Side-chain substitutions in a minibinder designed against ATPase P

The target is ATPase P from Bacillota, possibly a single domain of it: MFSYNIPGRGIIHIEHLVLDLNGTIAVDGKIIPAVFPLLEQIQENLTVHIITSDTFGSVEEQCQGLPFVIKKLSSGDHIREKEEYVKTLGVHKVLAIGNGVNDARMLKNSILSIAVIGREGCAREALFNAQIIVQSIEDALALVLNPQRMRATLRSY

The starting design is a 66-residue minibinder: SREAFRRKFRRVARKYIRIPLKFGYSDAEIEELKEAFGKYFPKLNPDFTEDELYEEAKEVLEEELQ

Predicted starting complex, target first:
Amino acid sequence: MFSYNIPGRGIIHIEHLVLDLNGTIAVDGKIIPAVFPLLEQIQENLTVHIITSDTFGSVEEQCQGLPFVIKKLSSGDHIREKEEYVKTLGVHKVLAIGNGVNDARMLKNSILSIAVIGREGCAREALFNAQIIVQSIEDALALVLNPQRMRATLRSY
Amino acid sequence: SREAFRRKFRRVARKYIRIPLKFGYSDAEIEELKEAFGKYFPKLNPDFTEDELYEEAKEVLEEELQ
Repeated sequence: MFSYNIPGRGIIHIEHLVLDLNGTIAVDGKIIPAVFPLLEQIQENLTVHIITSDTFGSVEEQCQGLPFVIKKLSSGDHIREKEEYVKTLGVHKVLAIGNGVNDARMLKNSILSIAVIGREGCAREALFNAQIIVQSIEDALALVLNPQRMRATLRSY
Repeated sequence: SREAFRRKFRRVARKYIRIPLKFGYSDAEIEELKEAFGKYFPKLNPDFTEDELYEEAKEVLEEELQ
């Protein structure tokens, strides 16, 4: 569990990190290398979830033996599936990271959310529904690991 | 201890280095991974530098290629 003491919002207790795959932690189906040592550090305190529409199982193979929960999407209503997943985990304990239109409701409903303007771009809907915008997944994950930076970015006083 | 940290680091690095070897990552992406392990892995023992951790990850990679 990570705890963030944010003046104006109180103390936020995060138990779950929820990551979209394509365009967020991966480019062209390959996980960005810096993601791995950062997630190794995060998984010591948070349950890490990777959401994928990958029907070929390549993400599951890439993450075999790693302490990450893989959530496979099943239908074409991915916006609703992502939203329901974070609701099932408890939105008040979730930090969500995404870049796409399909992330917008998940980003809006999670207690903390980050949109990444990454190598595959970032949809307007993700930008408008996230609380924090960063220019790389490395910066997003480093922010998760840095309570004082999170506090400084989100405090109202 | 220094040796206990080194064993933990190498175990973790081996876990992640298998991925780019199996999934068509370029030499540049594999270099990026080694650098990332030196840079981002938690500093559990102040006796290790970023360069020393890079070299440990490089050794693990070389072992996996044999």

All structures are computed, and each outcome is inferred from a predicted interface score rather than measured.

The first trial changes the binder's Arg18 to Ser and Tyr40 to Lys, for a large predicted loss against the starting baseline. Arg18 has no steady contact, but Tyr40, in the second helix, lies against the target's Ala34 and Leu38 and hydrogen-bonds through its backbone to Gln41. Lysine may cover this nonpolar patch poorly, though the variant cannot be placed reliably enough to tell.

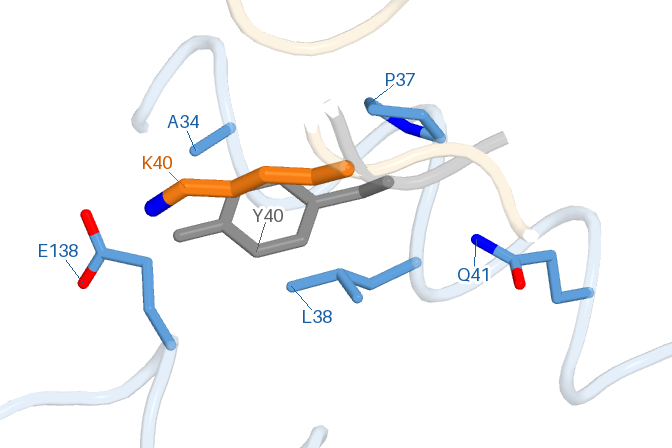
Tyr40 to Lys near the target's Ala34, Leu38 and Gln41, with the old side chain gray, the new one orange and target residues blue. Only one of the repeated predictions is pictured each time, with dashes for its possible hydrogen bonds; the discussion ignores those that don't recur across predictions.

With Lys8 to Ser and Tyr25 to Val, the binder ranks far lower, and its position is again uncertain. Lys8 only grazes the target's Glu44. Tyr25, in a loop, rests on the target's Lys30, Ile31 and Pro33 and hydrogen-bonds to the Ile31 backbone. Valine lacks both the reach and the hydroxyl, making it the likelier cause.

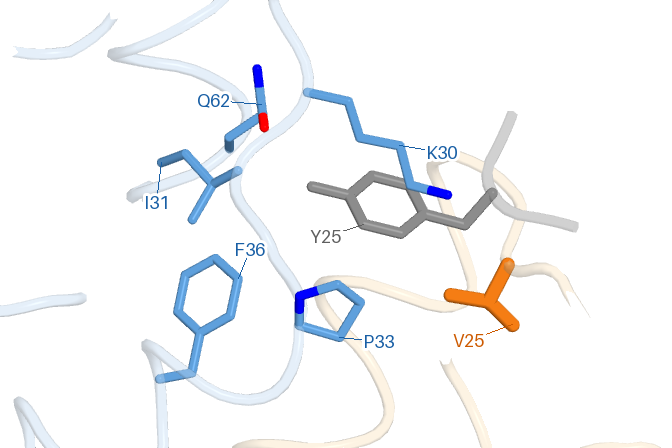
Tyr25 to Val beside the target's Lys30, Ile31 and Pro33.

Lys15 to Arg and Phe23 to Asn, both in the binder's first helix, are together expected to hurt. Arginine preserves the salt bridge with the target's Glu40 and the packing against Leu66. Asparagine touches only the target's Gln62, whereas phenylalanine also covers Glu61. The smaller buried surface may explain the loss.

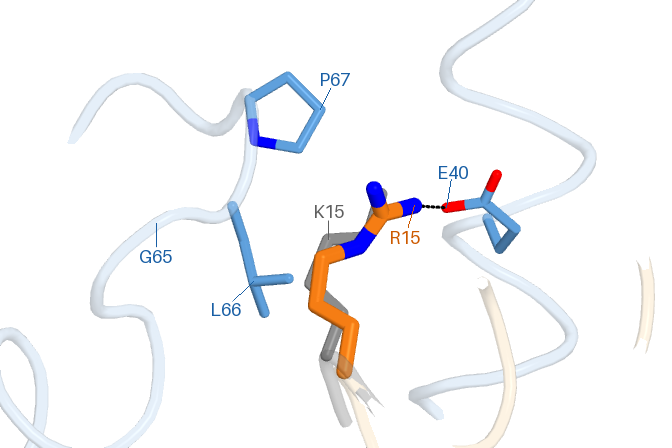
Lys15 to Arg near the target's Glu40 and Leu66.

The next trial pairs Lys15 to Tyr with Glu29 to Lys. It is far inferior by the score and yields no dependable arrangement of the complex. Each substitution removes a salt-bridge partner: the binder's Lys15 pairs with the target's Glu40, and its Glu29 with the target's Lys30. The new lysine may also repel Lys30. The starting design remains the baseline.

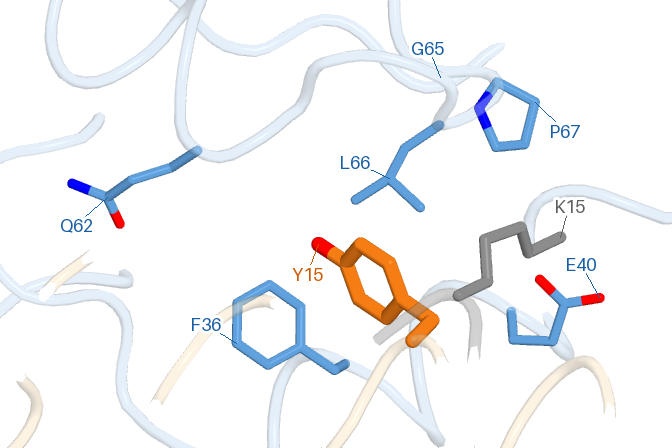
Lys15 to Tyr, laid onto the earlier design's pose, near the target's Glu40 and Leu66.

Changing Pro20 to Val and Phe37 to Leu brings a large predicted gain. Valine brushes the target's Phe36, where proline has no steady contact, and leucine takes over the packing on the target's Pro37. The binder's Tyr25 gains a hydrogen bond to the target's Gln62, while its Tyr16 and Ile19 lose the target's Phe68 and Phe36, respectively. These shifts hardly explain the gain. Removing proline may steady the first helix, or leucine may simply fit better. Both substitutions enter the baseline.

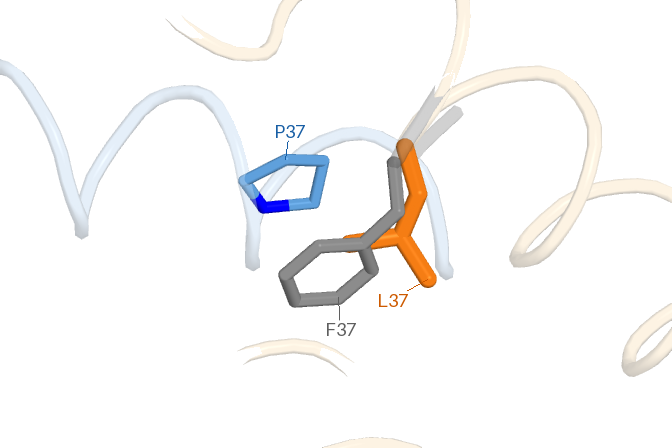
Phe37 to Leu beside the target's Pro37.

Lys34 to Ala with Glu52 to Asp leaves the ranking essentially unchanged. These binder positions, in the second and third helices, make no steady target contact before or after, which probably explains their tolerance. Neither substitution is kept.

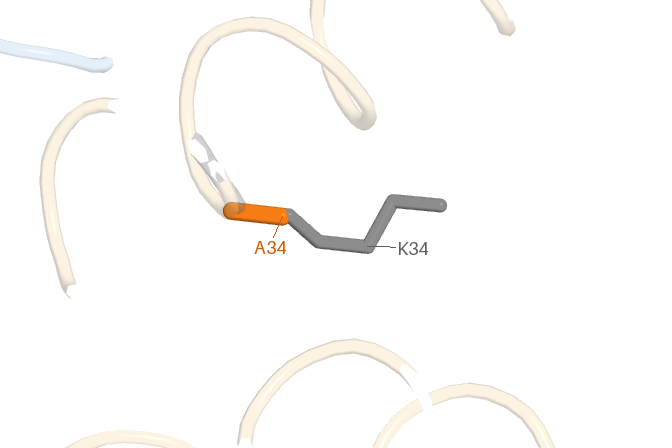
Lys34 to Ala, with no target residue close enough to be drawn.

A binder carrying Val12 to Lys and Leu33 to Ile is expected to be much weaker. Lysine adds a salt bridge to the target's Glu40, on which valine already packs, but the binder's Lys8 loses one it makes with the target's Glu44 in the baseline. Isoleucine retains leucine's contacts with the target's Pro33 and Phe36. The contacts give no clear cause, although isoleucine's branch near the backbone could fit less comfortably.

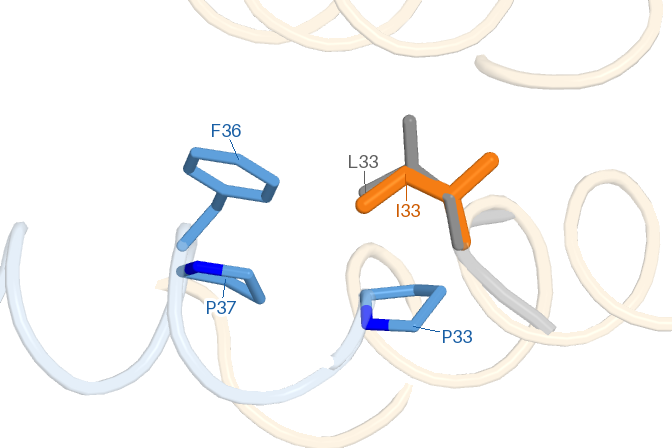
Leu33 to Ile against the target's Pro33, Phe36 and Pro37.

Val12 to His together with Pro42 to Tyr ranks lower. Histidine packs on the target's Glu40 and adds a hydrogen bond to it, while tyrosine gives up proline's contact with the target's Gln41. As in the previous trial, a new polar contact from binder position 12 accompanies a loss, perhaps because a compact side chain suits the space better.

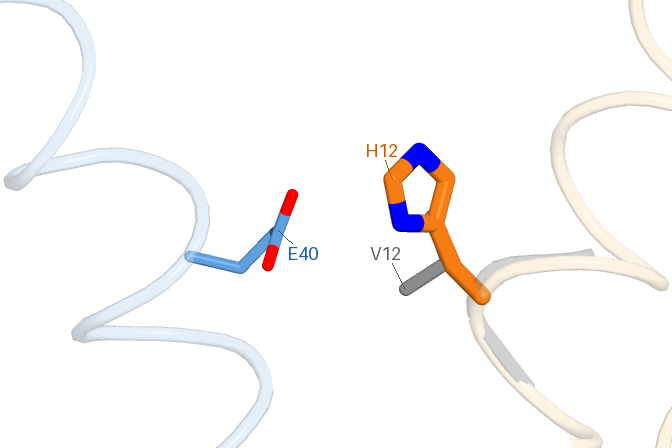
Val12 to His beside the target's Glu40.

Glu29 to Val and Glu32 to Ala, in the binder's second helix, produce a large predicted loss. Both new side chains touch the target's Pro33, but the salt bridge from position 29 to the target's Lys30 disappears, and the binder's Tyr25 slips off Pro33. Nonpolar contact apparently does not make up for the lost charge pair and ring packing.

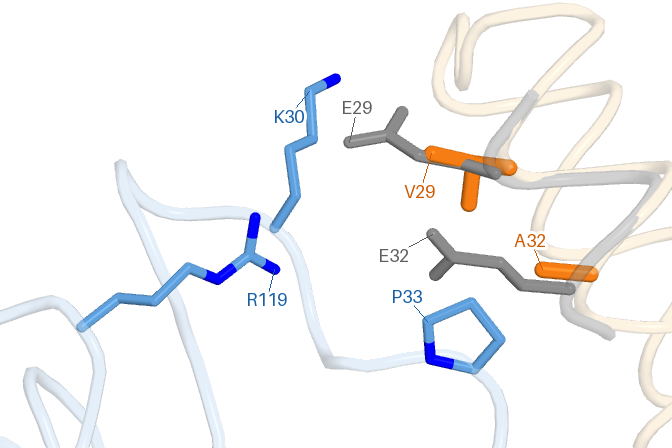
Glu29 to Val and Glu32 to Ala near the target's Lys30, Pro33 and Arg119.

The combination of Ile19 to Thr and Ala36 to Trp is inferior by the score. Threonine keeps the target's Gln62 but loses Leu66, a natural partner for isoleucine. Tryptophan extends beyond the target's Ala34 to Pro37 and Glu138, yet the binder's Leu33 leaves Pro33 and its Tyr40 loses the backbone hydrogen bond. The bulky ring may be displacing the second helix.

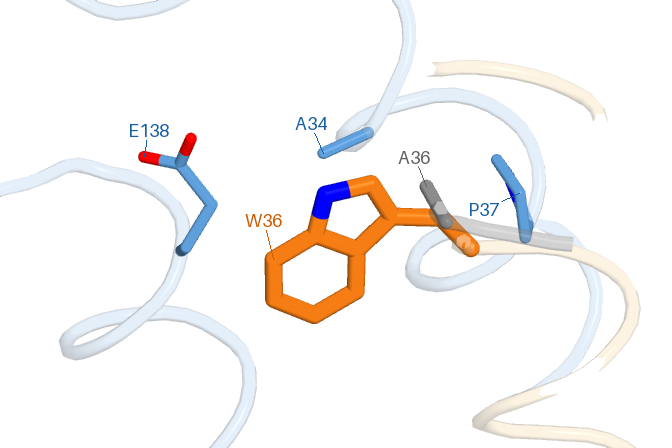
Ala36 to Trp near the target's Ala34, Pro37 and Glu138.

With Gly24 to Asp and Glu32 to Met, the design ranks about level with the baseline. Aspartate, in the loop, forms a backbone hydrogen bond with the target's Lys30, which glycine scarcely reaches. Methionine lies against the target's Pro33 as glutamate does, suggesting that binder position 32 can do without its charge. The baseline stands.

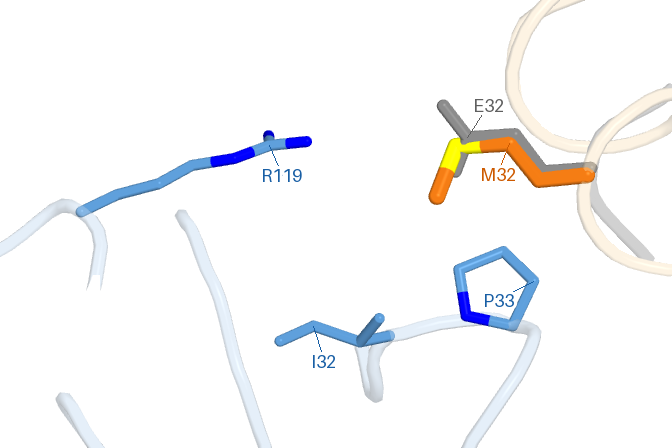
Glu32 to Met near the target's Pro33 and Arg119.

Replacing Phe23 with His and Leu37 with Tyr is expected to hurt greatly. Histidine still meets the target's Glu61 and Gln62, and tyrosine still meets its Pro37, so the contacts alone offer no explanation. Both side chains are more polar than those they replace and may be costlier to bury. Tyrosine also restores an aromatic ring at binder position 37, where leucine is part of an earlier gain.

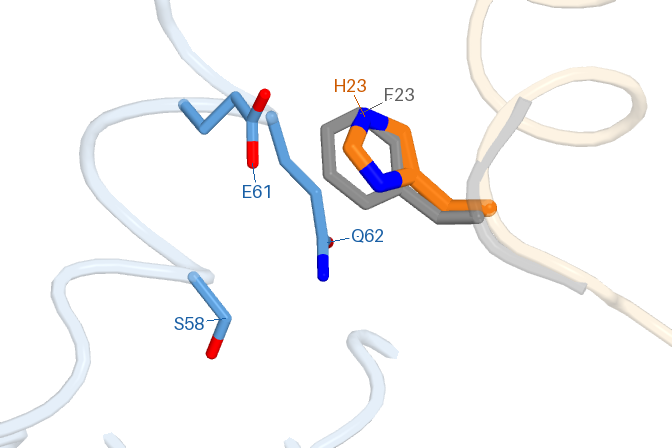
Phe23 to His near the target's Ser58, Glu61 and Gln62.

Glu32 to Tyr with Leu33 to Tyr ranks far lower. The binder's Tyr32 trades the target's Pro33 for Ala34 and a hydrogen bond to Glu138. Its Tyr33 keeps the target's Pro33 but exchanges Phe36 for Pro37. Neighboring rings may be too bulky for the close fit of this helix.

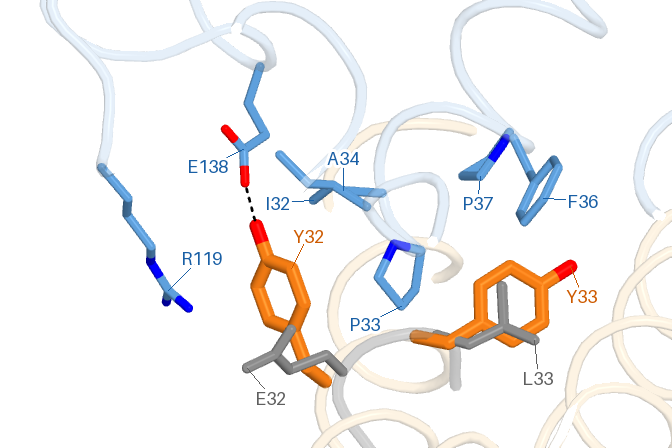
Glu32 to Tyr and Leu33 to Tyr near the target's Pro33, Ala34, Phe36, Pro37 and Glu138.

Tyr25 to His and Tyr40 to Gln give a design that is far inferior by the score. Histidine keeps the hydrogen bond to the target's Ile31 backbone but loses the packing on that residue and the bond to Gln62. Glutamine touches the target's Pro37 and Leu38 without the backbone bond to Gln41. Both replacements probably offer too little surface, though their effects cannot be separated.

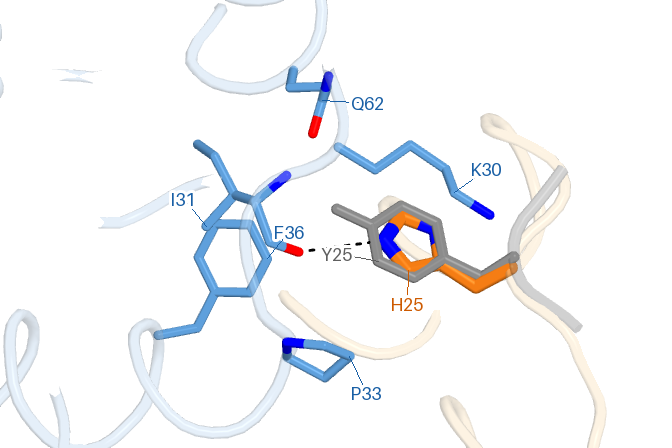
Tyr25 to His near the target's Lys30, Ile31, Pro33 and Gln62.

A large predicted loss follows Tyr25 to Ser and Phe41 to Leu. Serine has no steady target contact, so a hydroxyl without the ring seems insufficient. Leucine packs on the target's Pro37 and Glu40, whereas phenylalanine only skims Gln41, but the binder's Tyr40 and Pro42 lose their contacts with Gln41. The emptied site at position 25 is the most plausible cause.

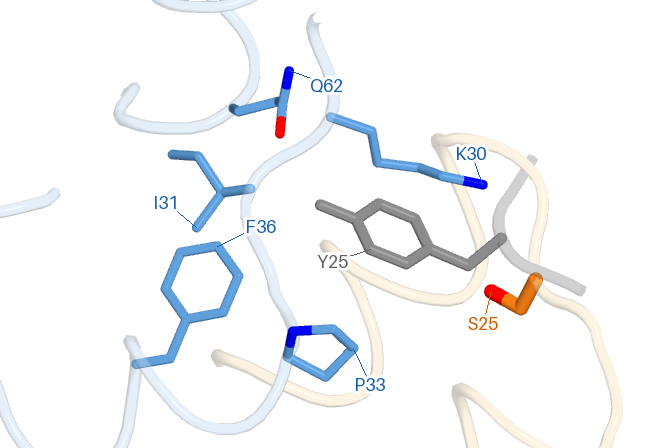
Tyr25 to Ser near the target's Lys30, Ile31, Pro33 and Gln62.

Phe41 to Tyr with Pro42 to Ala is expected to make a stronger binder. Tyrosine settles against the target's Pro37 and Gln41, while alanine gives up proline's contact with Gln41. The binder's Lys39 gains a salt bridge, and its Tyr40 a hydrogen bond, to the target's Glu138. Better ring packing or a more regular helix without proline could account for the gain. Both substitutions join the baseline.

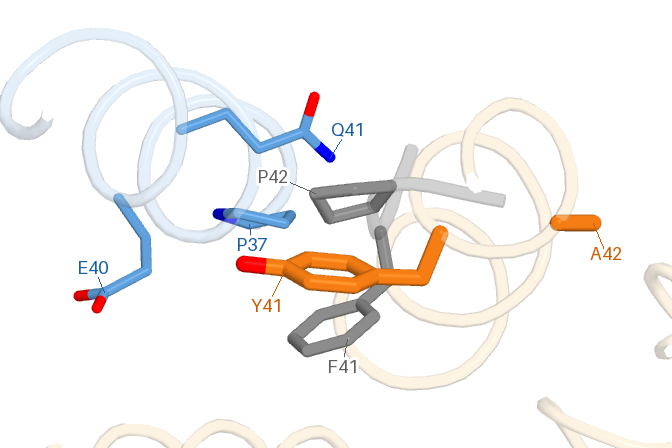
Phe41 to Tyr and Pro42 to Ala near the target's Pro37, Glu40 and Gln41.

The best design combines Pro20 to Val, Phe37 to Leu, Phe41 to Tyr and Pro42 to Ala. It ranks far higher than the start and has a confidently predicted interface: SREAFRRKFRRVARKYIRIVLKFGYSDAEIEELKEALGKYYAKLNPDFTEDELYEEAKEVLEEELQ

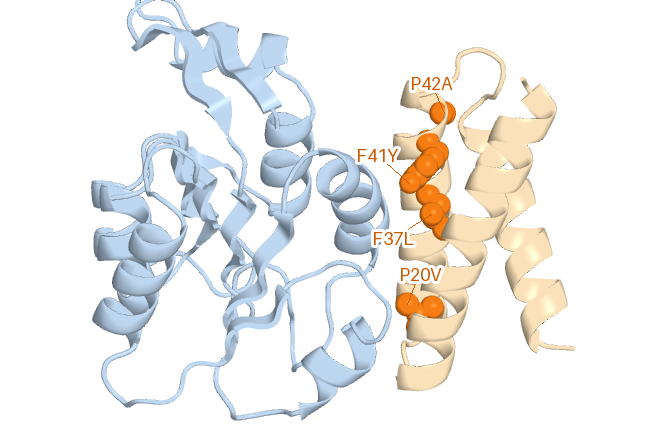
The final complex, with the target pale blue, the binder pale orange and side chains that differ from the start as orange spheres.

Because substitutions come in pairs, the preferences at single positions remain inferences. The predictions favor tyrosine at binder position 25, spanning the target's Lys30, Ile31 and Pro33, and at 40, against Leu38 and Glu138. Every variant replacing either ranks far lower. They also favor the binder's Leu33, Ala36 and Leu37 along the target's Pro33, Ala34 and Pro37, with Tyr41 reaching Gln41.

On the binder's first helix, the favored side chains are a compact Val12 against the target's Glu40, a nonpolar Ile19 against Leu66 and an aromatic Phe23 over Glu61 and Gln62. The binder's Tyr16, never varied, contacts the target's Phe36, Glu40 and Leu66. Complementary charges complete the modelled interface, with the binder's Lys8, Lys15, Glu29 and Lys39 meeting the target's Glu44, Glu40, Lys30 and Glu138, respectively.

The predictions weigh against removing the charge pair at binder position 29, placing rings at 33, 36 or 37, and making 19 or 23 more polar. Both gains include removing a helical proline, although replacing Pro42 with tyrosine accompanies a loss. Above all, they favor preserving the close nonpolar fit, since an added hydrogen bond or salt bridge often comes with no predicted benefit.